# Nanobody design against BUD32

The target was BUD32, a subunit of the EKC/KEOPS complex, from a fungus of the order Hypocreales.

Target sequence: MADNSVEYPNVEYPGGFGIHDVIGYGNSSLLVLDSRTLETVTAIKKPLDANGALHVDRERQIYERFARQGGHGGLLKYYGTVENGIRLEYAARHDLDTPDVIEQPLHVRRRWIMQIAVALCFIHGAGVIHGDLRRANILVDDKLHAKVADFAGSSLDLSPLLIESPAFNPYYTPLSTKGDIYAFDQI

Starting nanobody: QVQLVESGGGLVQPGGSLRLSCVDSRSISNDDVHNWYRQAPGKERELVAALLRGGYALYADSVKGRFTISRDNAKNTVYLQMRDLKPEDTAVYYCNLPREPGSRDGPWGQGTQVTVSS

Here is the predicted structure of the unmutated complex.
Amino acid sequence: MADNSVEYPNVEYPGGFGIHDVIGYGNSSLLVLDSRTLETVTAIKKPLDANGALHVDRERQIYERFARQGGHGGLLKYYGTVENGIRLEYAARHDLDTPDVIEQPLHVRRRWIMQIAVALCFIHGAGVIHGDLRRANILVDDKLHAKVADFAGSSLDLSPLLIESPAFNPYYTPLSTKGDIYAFDQI
Amino acid sequence: QVQLVESGGGLVQPGGSLRLSCVDSRSISNDDVHNWYRQAPGKERELVAALLRGGYALYADSVKGRFTISRDNAKNTVYLQMRDLKPEDTAVYYCNLPREPGSRDGPWGQGTQVTVSS
Repeated sequence: MADNSVEYPNVEYPGGFGIHDVIGYGNSSLLVLDSRTLETVTAIKKPLDANGALHVDRERQIYERFARQGGHGGLLKYYGTVENGIRLEYAARHDLDTPDVIEQPLHVRRRWIMQIAVALCFIHGAGVIHGDLRRANILVDDKLHAKVADFAGSSLDLSPLLIESPAFNPYYTPLSTKGDIYAFDQI
Repeated sequence: QVQLVESGGGLVQPGGSLRLSCVDSRSISNDDVHNWYRQAPGKERELVAALLRGGYALYADSVKGRFTISRDNAKNTVYLQMRDLKPEDTAVYYCNLPREPGSRDGPWGQGTQVTVSS
């Protein structure tokens, strides 16, 4: 009878990588782990389609802006472009919605709140509005330090956001840093 | 509680076809990720195919062109259509719903045996 199943387009990996290197996927991008770097393990974020290329390019511009502003420990390290993607620090403990991460002691969780707040100050001072600040976009490294991540939908110099986020407060129209502050209070 | 139930395995001759099903207890959508893994005797479980958020598929090189992942949201079911089966495809096949990208901690089904033998 009717077969309503949907097949999907296949994705090509970055050169030299395969399915075993995939560590994550976003709406329009693929994350692969690169353990071949002599000094550190990194993640490559590669667009899946033309819309993803727009988002990865926005994120690239934002990380380059952060680099010009001196960088900040509350952000993933940025290692530059790789073909049509970007290379970023790998955060081994994943995000704040991860069960092991959720169950950390109060003093660790309080430290994360401070780290996120300090990172947000740097982000806003660099002319960036995150636009989707939520627990899934706060990563934790192997030293239990919080890192604000995922700038693919973010605003740079008041450009329009590339994402619609329920976390971002619509009461702060026109676009402003206050939407991120509202989202931060919800974390 | 999310529950995943695999079915459709069996004994098949080389060159044959099987269609595996994974019924997800949730309502599923294009925003959900589903993996197919397999485990051959004496080997570690390996990722064979994945259905990504946003509607993209990944395949291991060993099955690319022969296996197709698909989804029917109305039936809460993900499929693995396997064609041109080879003896090295013999394994228990598992459906997996990752808790987060890159994680193997998500719910697993109990598995369905595929045996390719002449």

The site comprised the target's N-terminal loop from D3 to Y13, the stretch from I19 to L30, and L48 and D49. The nanobody met it mainly with CDR2 and the nearby framework. Residues are numbered sequentially along each chain, without an antibody numbering scheme.

All structures and binding outcomes here were computed, and none was measured. Each candidate made one swap in the incumbent, the best design up to that point.

## 1. Y to L at position 59

In CDR2, Y59 lay against the target's N10 and made a backbone hydrogen bond to the target's Y13. Leucine left predicted binding about level, and the starting design remained the incumbent. Both contacts survived, suggesting that neither needed the aromatic ring.

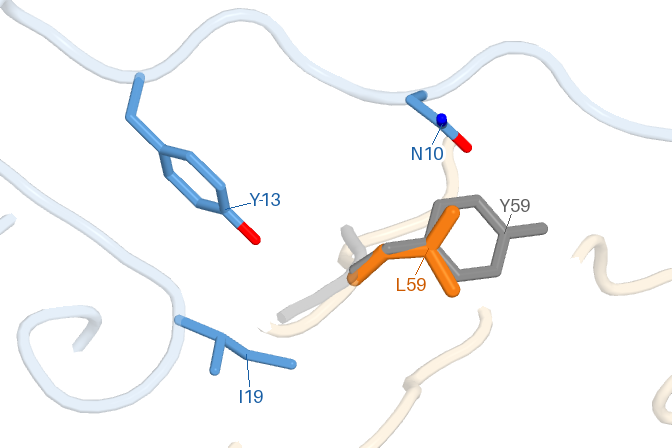
Y to L at position 59 near the target's N10, Y13 and I19, with the old side chain gray, the new one orange and target residues blue. Throughout, dashed lines are the polar contacts of just the one model drawn; the description keeps to bonds found in a majority of the models.

## 2. N to D at position 30

N30 in CDR1 formed a hydrogen bond with the target's Y8. The swap brought no clear predicted change and was dropped. Aspartate only grazed Y8, so the original bond probably contributed little.

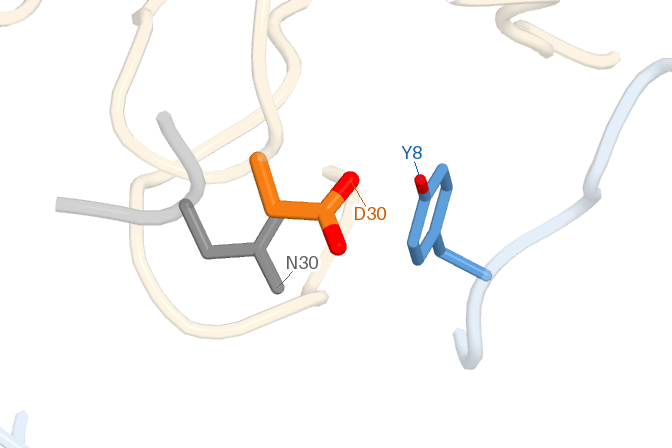
N to D at position 30, beside the target's Y8.

## 3. G to N at position 54

G54 in CDR2 only brushed the target's N27. Asparagine was predicted to boost binding, and this candidate became the incumbent. It rested against the target's Y25 and N27 and hydrogen-bonded to the backbone of G26, while the nanobody's R53 gained a backbone bond to Y25. A small polar side chain apparently suited this turn of the target, outweighing some packing lost elsewhere.

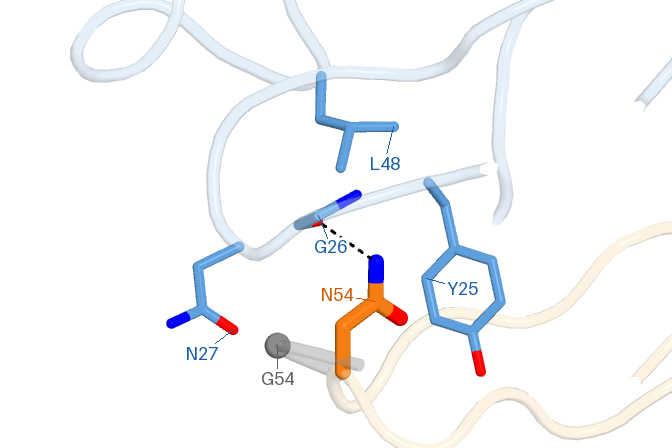
G to N at position 54, with the target's Y25, G26, N27 and L48.

## 4. L to A at position 58

L58 in CDR2 sat among the target's V11, Y13, I19 and V22. Alanine gave a large predicted loss and was discarded. It no longer reached V22, and the nanobody's K64 lost its bond to the backbone of the target's V11. A methyl group probably left this hydrophobic patch underfilled.

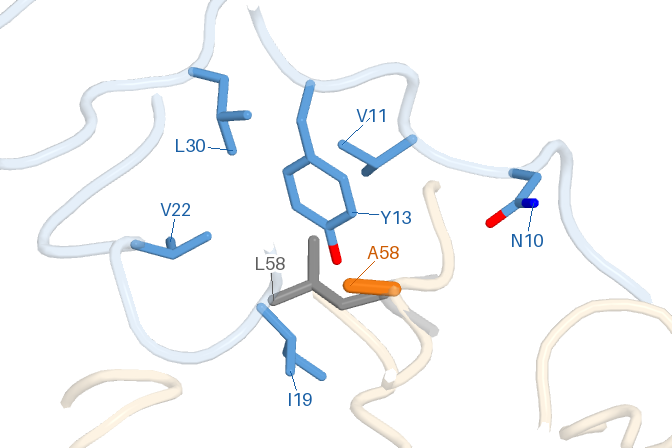
L to A at position 58, with the target's N10, V11, Y13, I19, V22 and L30.

## 5. L to V at position 52

L52 in CDR2 leaned on the target's Y25. Valine was predicted to diminish binding, so leucine stayed. Contact with Y25 persisted, but the nanobody's R53 and K64 lost their hydrogen bonds to the target's Y25 and V11, respectively. Branching close to the backbone may have disturbed the loop.

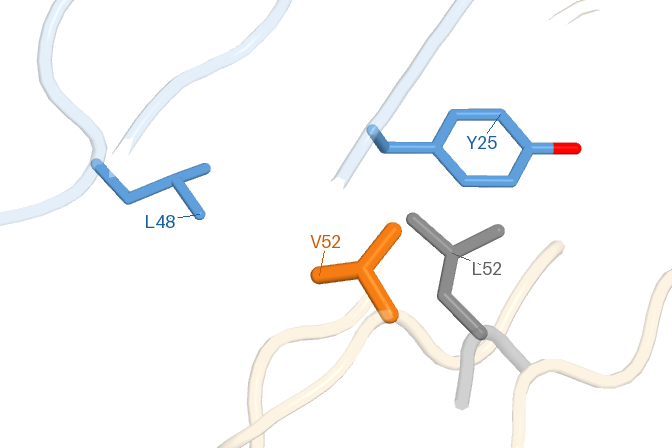
L to V at position 52, near the target's Y25 and L48.

## 6. L to I at position 52

This swap replaced the same leucine, next to the target's Y25, with its isomer. The result was a predicted loss, and the incumbent held. Isoleucine still touched Y25, and the nanobody's N54 gained a bond to the backbone of the target's N27, but R53's backbone bond was again missing. Shape seemed to matter here beyond size or hydrophobicity.

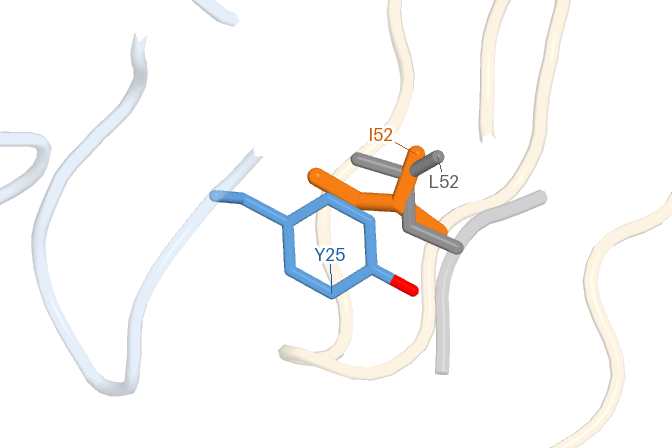
L to I at position 52, beside the target's Y25.

## 7. Y to G at position 56

Y56 in CDR2 spanned the target's P9, V11 and L48 and hydrogen-bonded to D49. Removing its side chain was predicted to diminish binding, and the candidate was set aside. Glycine merely skimmed the target's Y8, P9 and V11, and the nanobody's N54 lost its hold on Y25 and G26. The ring likely both bridged two target loops and steadied CDR2.

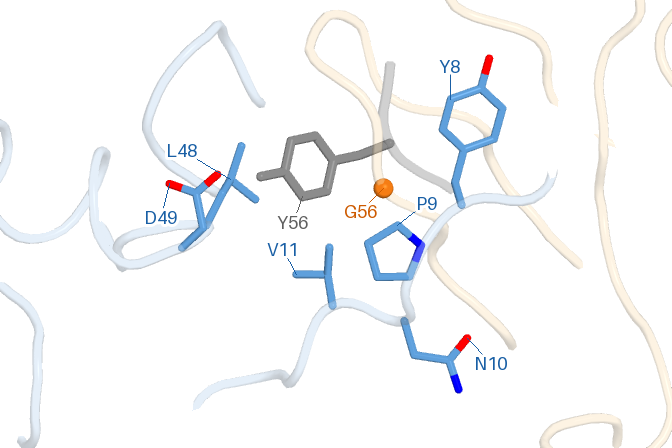
Y to G at position 56, with the target's Y8, P9, N10, V11, L48 and D49.

## 8. L to D at position 58

Aspartate replaced the leucine nestled among the target's V11, Y13, I19 and V22. A large predicted loss ruled it out. The complex could not be modelled reliably, so no new contacts could be assigned. Burying a charge in a nonpolar patch was probably too costly.

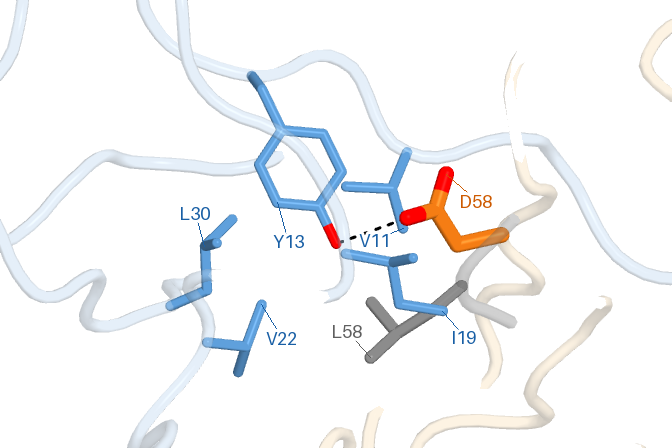
L to D at position 58, with the target's V11, Y13, I19, V22 and L30.

## 9. L to P at position 52

Proline took the place of the leucine resting on the target's Y25. It was predicted to diminish binding and was not kept. Y25 stayed in contact, but the nanobody's L58 slipped off the target's V22. Like valine and isoleucine, proline restricts the backbone more than leucine does, which may explain all three results.

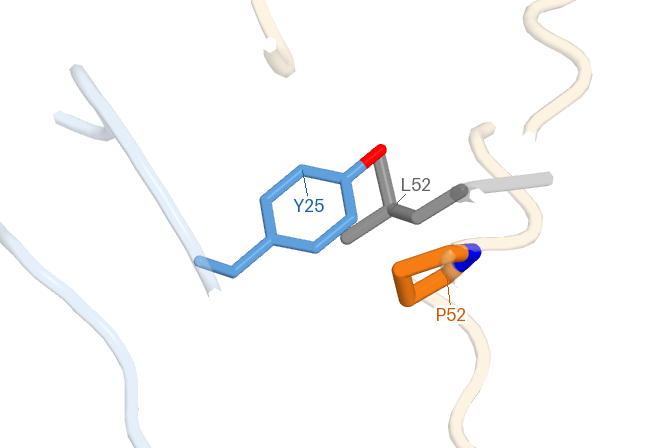
L to P at position 52, beside the target's Y25.

## 10. R to G at position 53

R53 in CDR2 touched the target's Y25 and hydrogen-bonded to it through the backbone. Glycine produced a predicted gain and joined N54 in the incumbent. The backbone bond remained while the packing disappeared. The contacts did not explain the gain, though glycine may have eased the turn.

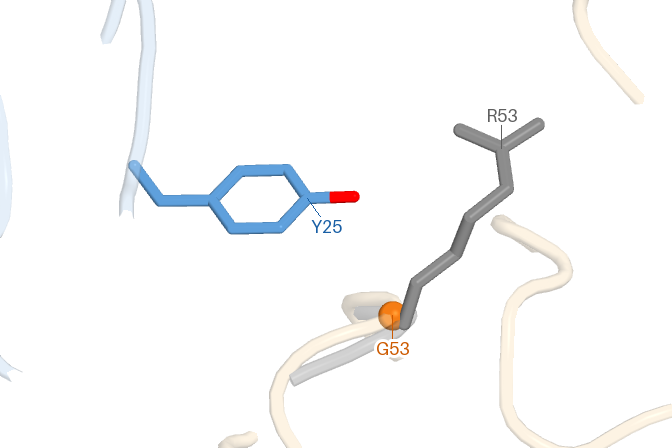
R to G at position 53, beside the target's Y25.

## 11. P to G at position 98

P98 in CDR3 had no lasting contact with the target. The swap was predicted to boost binding and was carried forward with N54 and G53. Glycine made no lasting contact either, so the effect was presumably indirect, perhaps through a more flexible CDR3.

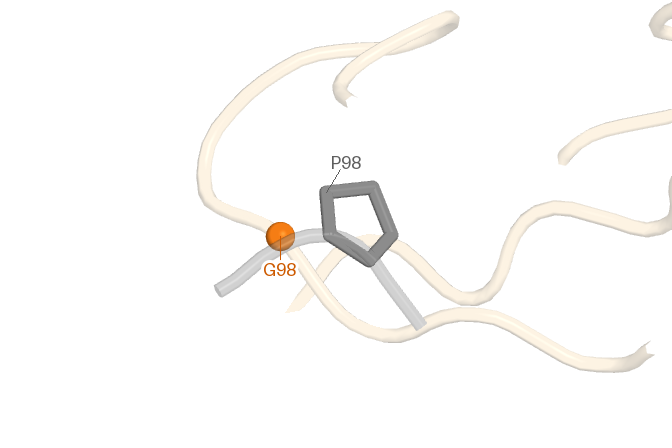
P to G at position 98, with no target residue close enough to be drawn.

## 12. P to V at position 101

P101 in CDR3 lay against the target's V22 and Y25. With valine, predicted binding hardly moved, and proline was retained. Valine kept only V22, and the nanobody's N54 and R71 loosened their contacts with the target's N27 and Y8, respectively, apparently at little cost.

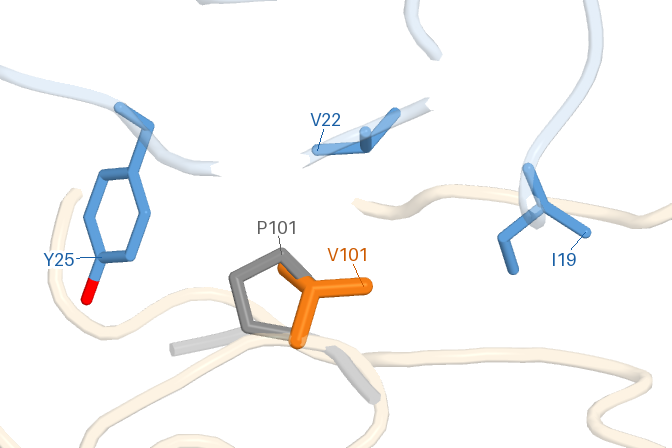
P to V at position 101, with the target's I19, V22 and Y25.

## 13. R to N at position 99

R99 in CDR3 made only glancing contact with the target's Y25. Neither a predicted gain nor a loss emerged, and the incumbent stood. Asparagine was just as peripheral, suggesting that the positive charge added little.

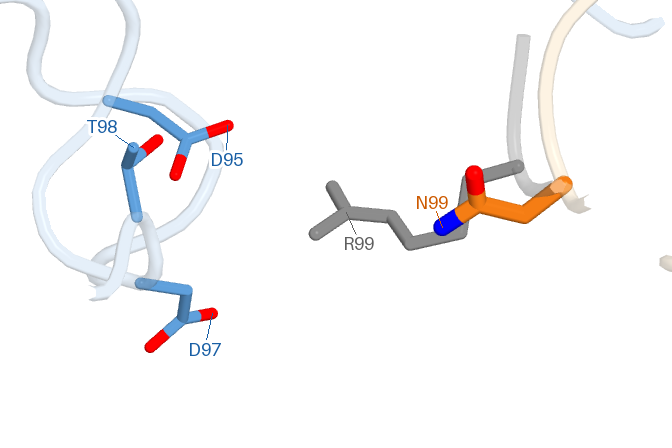
R to N at position 99, near the target's D95, D97 and T98.

## 14. Y to T at position 56

By now Y56 covered the target's P9, V11 and L48 and hydrogen-bonded to both D49 and the L48 backbone. Threonine was predicted to diminish binding sharply and was rejected. It touched only V11, and the nanobody's A57 lost its backbone pairing with that residue. Despite its hydroxyl, threonine, like glycine, evidently lacked tyrosine's reach and broad face.

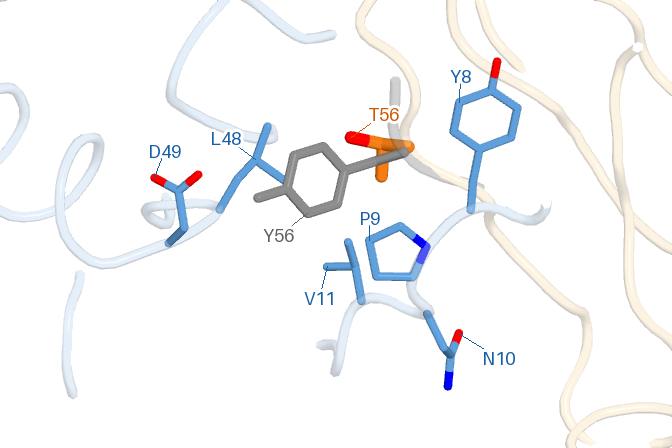
Y to T at position 56, with the target's Y8, P9, N10, V11, L48 and D49.

## 15. V to T at position 33

V33 in CDR1 made nonpolar contact with the target's Y25. The swap was about neutral for predicted binding, so valine stayed. Threonine hydrogen-bonded to Y25, as did the backbone of the nanobody's D31. These bonds may only have offset the lost packing and displaced water.

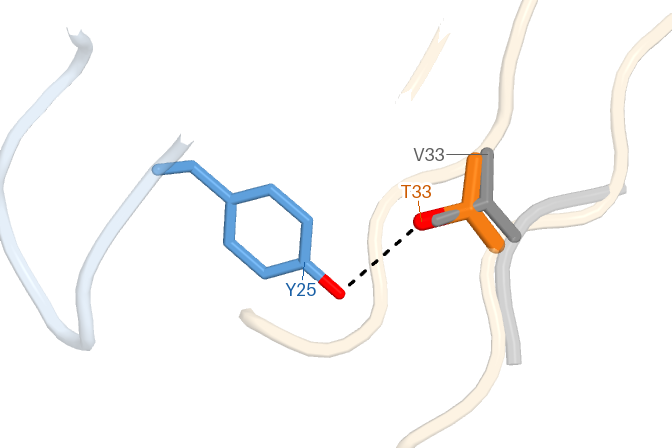
V to T at position 33, beside the target's Y25.

## 16. G to S at position 55

G55 in CDR2 lightly touched the target's Y8 and P9. Serine made little predicted difference and was not adopted. Its own contacts stayed faint, but the nanobody's N54 shifted from the target's Y25 and G26 to Y8, and G53 lost its bond to Y25. The loop seemed to trade one arrangement for a comparable one.

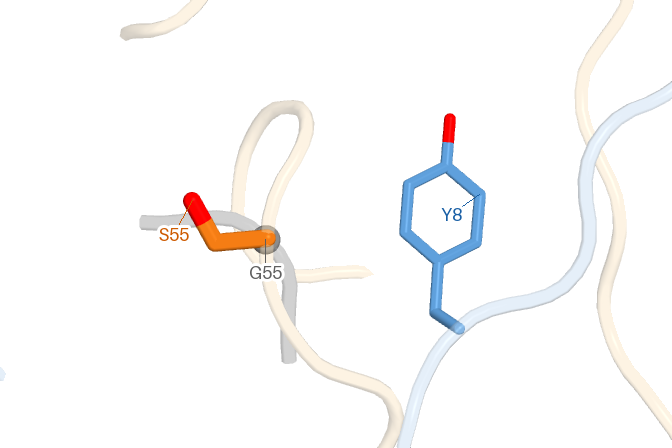
G to S at position 55, beside the target's Y8.

## The final design

The best design was candidate 11, carrying G to N at position 54, R to G at position 53 and P to G at position 98. Together they gave a large predicted gain over the start, with moderate confidence in the modelled interface.

Final nanobody: QVQLVESGGGLVQPGGSLRLSCVDSRSISNDDVHNWYRQAPGKERELVAALLGNGYALYADSVKGRFTISRDNAKNTVYLQMRDLKPEDTAVYYCNLGREPGSRDGPWGQGTQVTVSS

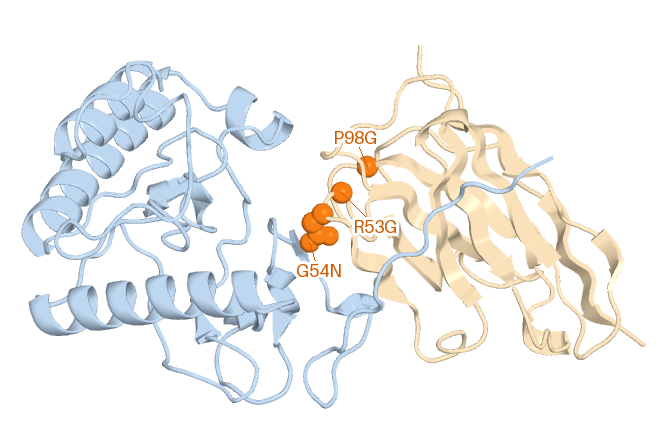
The whole final complex, with the target pale blue, the nanobody pale orange and side chains that differ from the start as orange spheres.

## What this target wants from a binder

The predictions favored an interface built around CDR2. Position 58 needed a sizeable hydrophobic side chain for the target's V11, Y13, I19 and V22. Position 56 needed tyrosine's ring and hydroxyl to reach from the target's P9 and V11 to L48 and D49. Leucine at 52 and asparagine at 54 suited the target's Y25 to N27 stretch, and glycine was preferred at 53 and at 98 in CDR3.

In the model, the nanobody's A57, Y59 and R71 held the target's N-terminal loop through backbone bonds, while R19 and K64 formed salt bridges with the target's D3 and E12. These framework residues and A57 were never varied.

The swaps tried at 30, 33, 55, 59, 99 and 101 were tolerated without predicted benefit. The predictions argued against a small or acidic residue at 58, a short side chain at 56, and proline or β-branched residues at 52.